# Substitutions in a nanobody designed against acylphosphatase

The target was a bacterial acylphosphatase: MVARHIIFSGTVQGVGFRFTAHRMAARHQLTGYVRNLSDGTVEMLAQGSAGDIEDCIRDIQQSLIGHIREIKTEEAPPNPRYADFRITF

The starting nanobody, numbered sequentially along its chain: EVQLVESGGGLVKPGGSLRLSCAASGFTVGTDNMAWFRQAPGKEREFVSAIFWSGGTKYADSVKGRFTISRDNAKNSLYLQMNSLRAEDTAVYYCAALVRIPVSPTSSKYRMYWGQGTLVTVSS

Computed backbone of the complex, before any changes:
Amino acid sequence: MVARHIIFSGTVQGVGFRFTAHRMAARHQLTGYVRNLSDGTVEMLAQGSAGDIEDCIRDIQQSLIGHIREIKTEEAPPNPRYADFRITF
Amino acid sequence: EVQLVESGGGLVKPGGSLRLSCAASGFTVGTDNMAWFRQAPGKEREFVSAIFWSGGTKYADSVKGRFTISRDNAKNSLYLQMNSLRAEDTAVYYCAALVRIPVSPTSSKYRMYWGQGTLVTVSS
Repeated sequence: MVARHIIFSGTVQGVGFRFTAHRMAARHQLTGYVRNLSDGTVEMLAQGSAGDIEDCIRDIQQSLIGHIREIKTEEAPPNPRYADFRITF
Repeated sequence: EVQLVESGGGLVKPGGSLRLSCAASGFTVGTDNMAWFRQAPGKEREFVSAIFWSGGTKYADSVKGRFTISRDNAKNSLYLQMNSLRAEDTAVYYCAALVRIPVSPTSSKYRMYWGQGTLVTVSS
């Protein structure tokens, strides 16, 4: 089990991004959260297998093609308090 | 350095066909998601077609059944076969890729790269 902190940049707010991320994370049985940041980006913390996290990022890219300009990923310490995947604010 | 170079645009009559090519360098075609977009004068750039790292494809409704996206990994190239062309297909066509770039052992980024565009004009 690993965790990744992910920042999506582009026309990513107001386009159903968080609902898409939630659906894809649920499909890959990931835990964590997704939320909008005040700088116009979307923040996602994803926990699970490294392969499932990567597949989730790829699925988000496919669903939101044309909206993402940049994705930054960084390893993060896992937090077992995240028992599901939620949209937060 | 990542580069995408489109070619194959031109003038064609309605009902005609064109094949667009996009030569990629600085990354391997087939490891990242790639797409075609187009922009008509005075309009926003719109999605045309994508081919995903898995080999799956997606098409805008306006081009389904007429356009076919493909790739040739040995030539490191993306293609768009455009059949049954209409005046509404007139646009500059852009090749795009969201390419993964490692930054450190623990971090990476994906960045969108665009080609220069190739003009397709469909006119009598």

All structures and effects described here were computed, and none was measured experimentally.

## Phe52Tyr

The bottom line on Phe52Tyr was that predicted binding was unaffected. Either ring at this CDR2 position lay against the target's Gln62, and the added hydroxyl found no partner. The starting design remained the baseline.

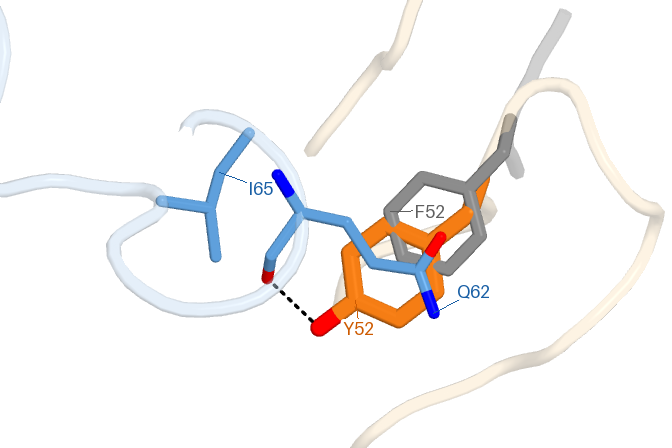
Phe52Tyr beside target Gln62 and Ile65, with the old side chain in gray, the new one in orange and target residues in blue. These views use one predicted model apiece and draw its polar contacts as dashes; some don't hold up in repeat predictions, and the text doesn't count them.

## Ala50Pro + Tyr110Phe

When Ala50Pro + Tyr110Phe was introduced, predicted binding weakened. In CDR3, Phe110 kept tyrosine's packing against target Ile57, Gln61 and Ile71 and its backbone hydrogen bond with Ile71, but lacked the hydroxyl that had bonded to target Glu54. In CDR2, proline only grazed target Ile65, as alanine had. The lost bond or proline's rigidity may have outweighed new contacts made by the binder's Asn33 and Trp53. Neither substitution was kept.

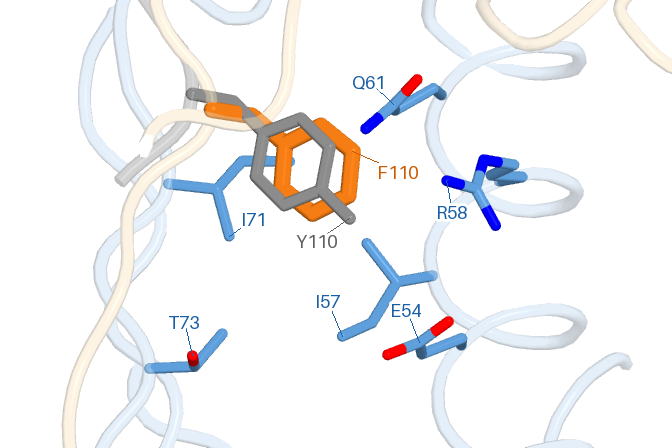
Tyr110Phe among target Glu54, Ile57, Arg58, Gln61, Ile71 and Thr73.

## Leu98Lys + Tyr110Leu

Once Leu98Lys + Tyr110Leu was introduced, the modelled interaction weakened sharply. The mutant could not be placed reliably, so its contacts were unknown. In CDR3, Leu98 had rested against target Gln61 and Ile68. Putting a charge there while removing the ring and hydroxyl of Tyr110 plausibly disrupted two neighboring anchors. The pair was discarded.

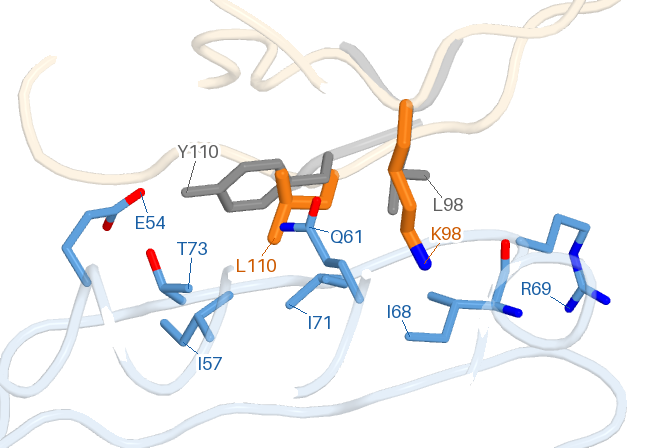
Leu98Lys + Tyr110Leu laid onto the earlier pose, with target Glu54, Ile57, Gln61, Ile68 and Ile71.

## Arg100Gln

The verdict on Arg100Gln was essentially unchanged predicted binding. Both side chains at this CDR3 position merely brushed target Glu54, suggesting that arginine's charge contributed little. The binder's Leu98 lost contact with target Ile68 at no evident cost. The baseline stood.

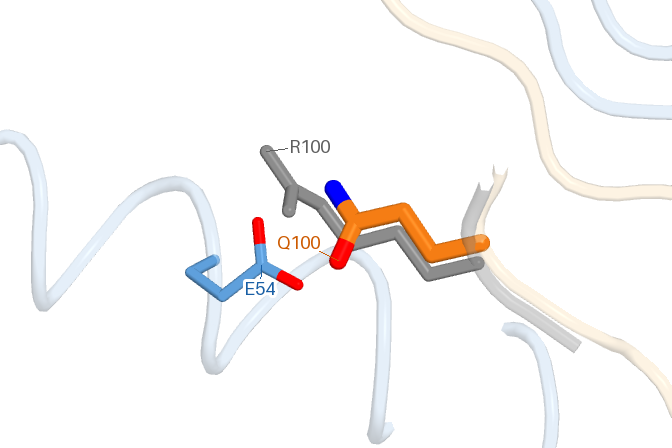
Arg100Gln near target Glu54.

## Lys58Asn

When Lys58Asn was introduced, computed binding stayed about the same. This CDR2 lysine had only skimmed target Gln62 and Ser63, so little was lost when the shorter asparagine made no consistent contact. Lysine was retained.

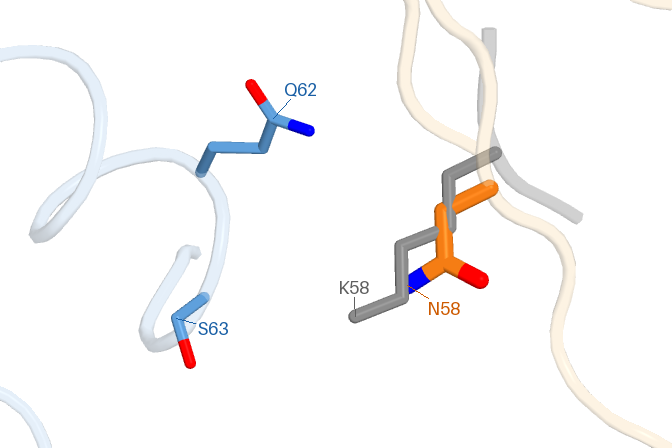
Lys58Asn near target Gln62 and Ser63.

## Ser54Asn + Pro102Ile

Once Ser54Asn + Pro102Ile was introduced, the predicted interaction strengthened. In CDR2, serine had scarcely reached target Gln62, whereas the longer asparagine formed a hydrogen bond with it. The binder's Ala50 and Phe52 also settled against target Ile65. Position 102 in CDR3 had no lasting target contact before or after, but an effect on loop shape could not be excluded. Both substitutions entered the baseline.

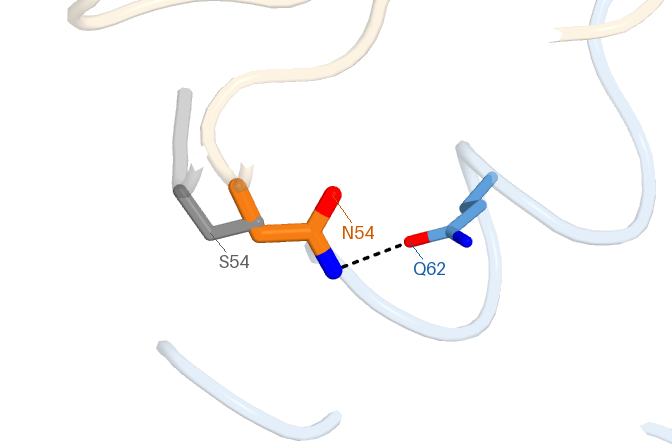
Ser54Asn beside target Gln62.

## Thr31Tyr

The net result of Thr31Tyr was no appreciable change in predicted binding. This CDR1 residue bonded to target Arg58 through the backbone, a contact that survived the change of side chain. The binder's Asn33 and Trp53 gained contacts without evident benefit, and threonine stayed.

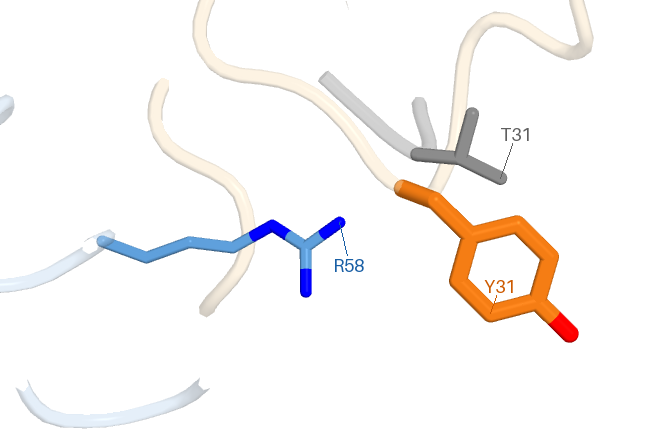
Thr31Tyr beside target Arg58.

## Lys58His + Arg111Tyr

When Lys58His + Arg111Tyr was introduced, predicted binding was greatly weakened, and no dependable pose emerged. In the baseline, Lys58 lay against target Ile65, and Arg111 in CDR3 formed a salt bridge with target Glu70. Neutral tyrosine could not preserve that charge pair, a plausible cause, although histidine may also have contributed. Neither was adopted.

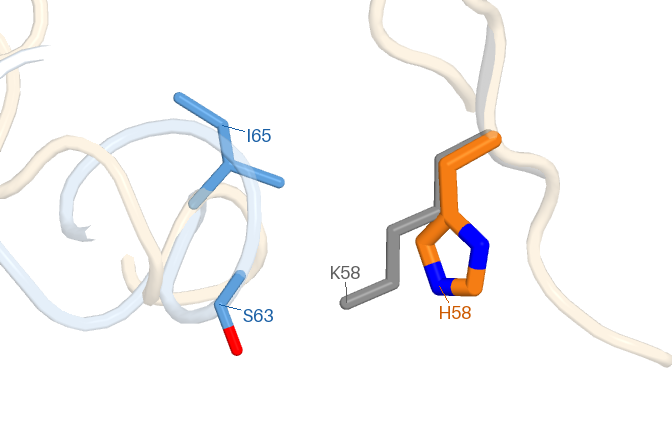
Lys58His laid onto the earlier pose, with target Ser63 and Ile65.

## Phe52Thr

Once Phe52Thr was introduced, the modelled interaction persisted at about the same strength. Phenylalanine had covered target Gln62 and Ile65, while the smaller threonine reached only Gln62. The binder's Asn54 lost its hydrogen bond, but its Ala35 gained contact with target Ile65, perhaps compensating. The baseline kept phenylalanine.

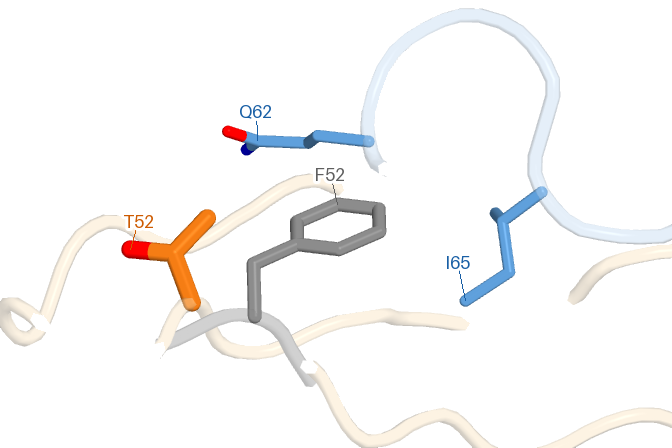
Phe52Thr beside target Gln62 and Ile65.

## Lys58Leu + Leu98Glu

The bottom line on Lys58Leu + Leu98Glu was far poorer predicted binding, with no trustworthy pose. Glutamate placed a carboxylate where leucine had met target Gln61 and the nonpolar Ile68, and removing water from a charged group is costly. Its effect could not be separated from that of replacing Lys58 beside target Ile65. The pair was dropped.

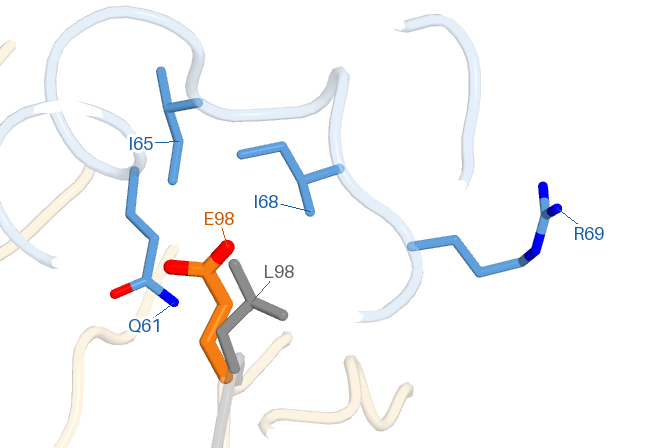
Leu98Glu with target Gln61, Ile65, Ile68 and Arg69.

## Leu98Arg + Lys109Leu

When Leu98Arg + Lys109Leu was introduced, computed binding weakened, even though both CDR3 positions gained contacts. Arg98 kept leucine's packing and added hydrogen bonds to target Gln61 and the Ile68 backbone. Leu109 touched target Glu70 as well as Lys72.

Elsewhere, however, the binder's Asn33 and Asn54 lost their hydrogen bonds, and its Ala50 left target Ile65. Accommodating a long, charged side chain may have cost more than its new bonds returned, though Leu109 could have shared the blame. The baseline was unchanged.

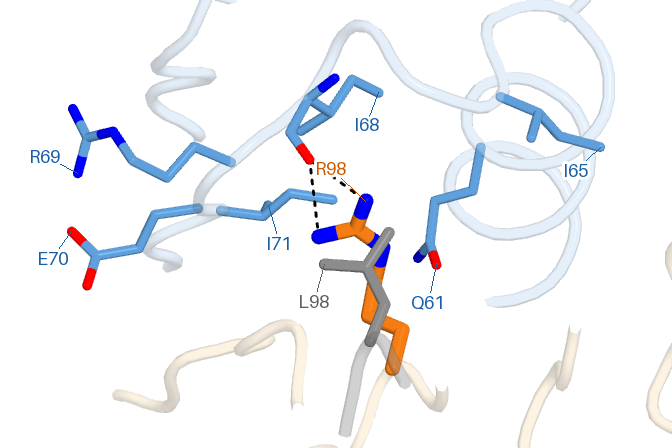
Leu98Arg among target Gln61, Ile65, Ile68, Arg69, Glu70 and Ile71.

## Asn33Ala

Once Asn33Ala was introduced, the predicted interaction strengthened greatly. The CDR1 asparagine had formed a hydrogen bond with target Gln61, whereas alanine only grazed Gln61 and Ile65. The binder's Asn54 also lost its bond to target Gln62.

The gains appeared elsewhere in the binder: Phe47 met target Gly66, Trp53 met target Gln61, and Lys58 bonded to the backbone of target Ser63. The smaller side chain probably let these residues seat more closely on the target helix, which outweighed the lost bonds. This mutant became the baseline.

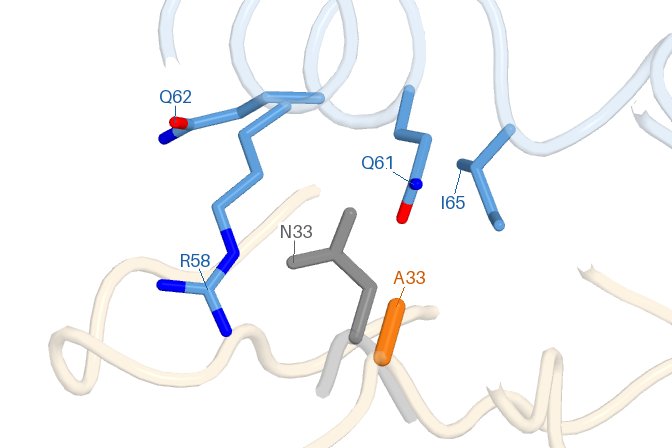
Asn33Ala with target Arg58, Gln61, Gln62 and Ile65.

## Val103Leu

The verdict on Val103Leu was that predicted binding was unaffected. Neither side chain at this CDR3 position engaged the target consistently. New polar contacts from the binder's Ser107 and Lys109 brought no clear advantage, so valine remained.

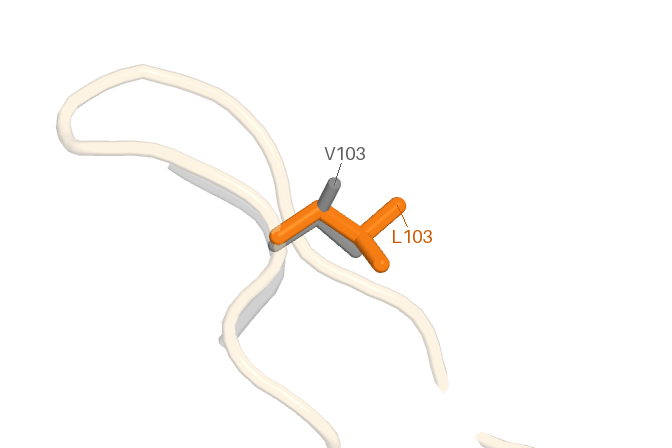
Val103Leu, with no target residue close enough to be drawn.

## Lys58Gln + Arg100Thr

When Lys58Gln + Arg100Thr was introduced, modelled binding weakened. The hydrogen bond from binder position 58 shifted from the backbone of target Ser63 to that of Gln62. Thr100 lacked arginine's glancing contact with target Glu54, and framework Trp114 came away from target Arg69. Either substitution might have unsettled the fit, and neither was kept.

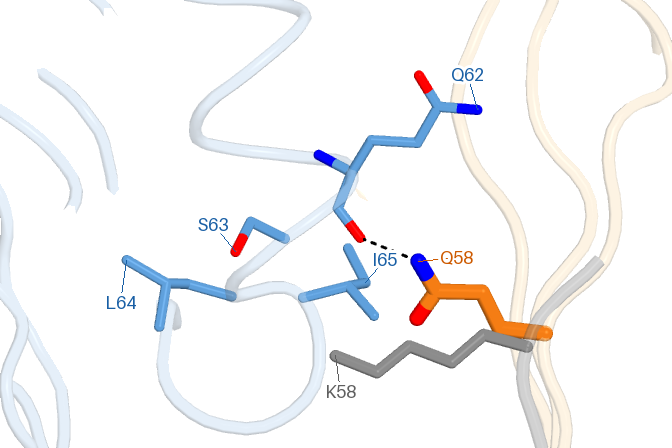
Lys58Gln beside target Gln62, Ser63, Leu64 and Ile65.

## Phe52Thr

Once Phe52Thr was introduced into the baseline that now carried Ala33, the predicted interaction weakened severely. Threonine again kept target Gln62 and lost Ile65, but this time no replacement contact appeared. The binder's Leu98 also lost target Ile65, and its Trp114 lost target Arg69. The fit obtained with Ala33 apparently depended on the ring, illustrating that tolerance in one background need not transfer to another. Phenylalanine stayed.

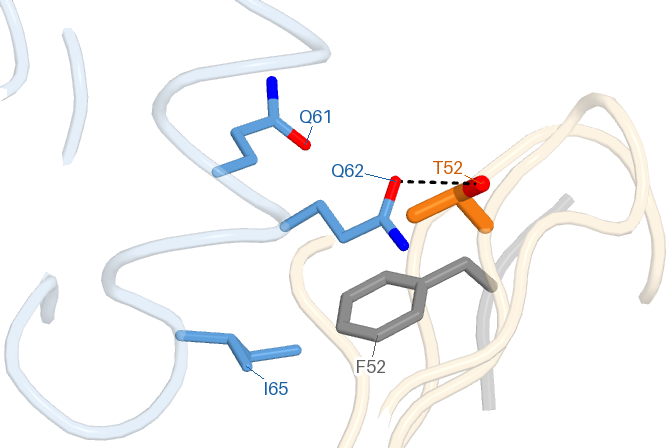
Phe52Thr with target Gln61, Gln62 and Ile65.

## Arg100Leu

The net result of Arg100Leu was improved predicted binding, and leucine was kept. Arginine had hardly reached target Glu54 and leucine made no stable target contact, so the contacts did not explain the gain. Removal of charge alone seemed insufficient, since glutamine had made no difference on an earlier baseline.

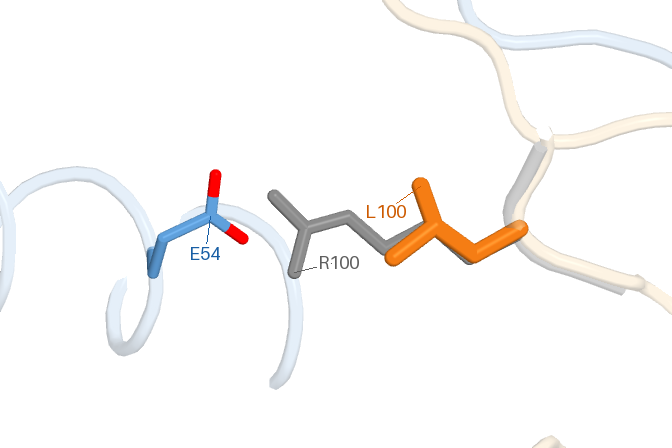
Arg100Leu near target Glu54.

## The resulting design

The best design carried Asn33Ala + Ser54Asn + Arg100Leu + Pro102Ile and was predicted, with a confidently modelled interface, to bind far better than the starting nanobody.

Its sequence was: EVQLVESGGGLVKPGGSLRLSCAASGFTVGTDAMAWFRQAPGKEREFVSAIFWNGGTKYADSVKGRFTISRDNAKNSLYLQMNSLRAEDTAVYYCAALVLIIVSPTSSKYRMYWGQGTLVTVSS

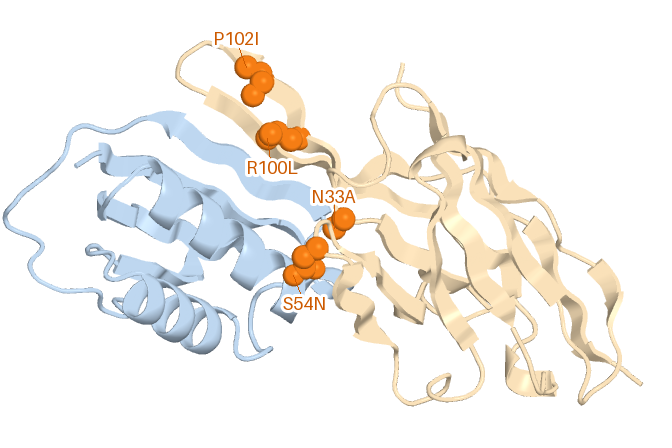
The whole final complex, with the target in pale blue, the binder in pale orange and side chains that differ from the start as orange spheres.

## What this target wants from a binder

The predictions favored a binder that held two adjoining surfaces. On the target helix, around Gln61 and Ile65, they favored aromatic and nonpolar packing from the binder's Phe37, Phe47, Ala50, Phe52, Trp53 and Leu98. A small alanine at binder position 33 gave the clearest gain, and in its presence the ring at 52 mattered greatly. Binder Lys58 added a hydrogen bond to the helix backbone.

Along the target strand from Arg69 to Glu75, the favored designs paired backbones through CDR3 residues Thr106, Ser108, Tyr110 and Met112. They also kept the Tyr110 ring against target Gln61 and Ile71, positive Arg111 opposite target Glu70, and Trp114 against target Arg69. Outside these contacts, the predictions favored Leu100 and, as a pair, Asn54 and Ile102 in the binder.

The predictions argued against a charge of either sign at binder position 98 and against replacing its Tyr110 or Arg111, although each warning came from double mutants. Overall, they favored close packing on the helix over additional side-chain hydrogen bonds.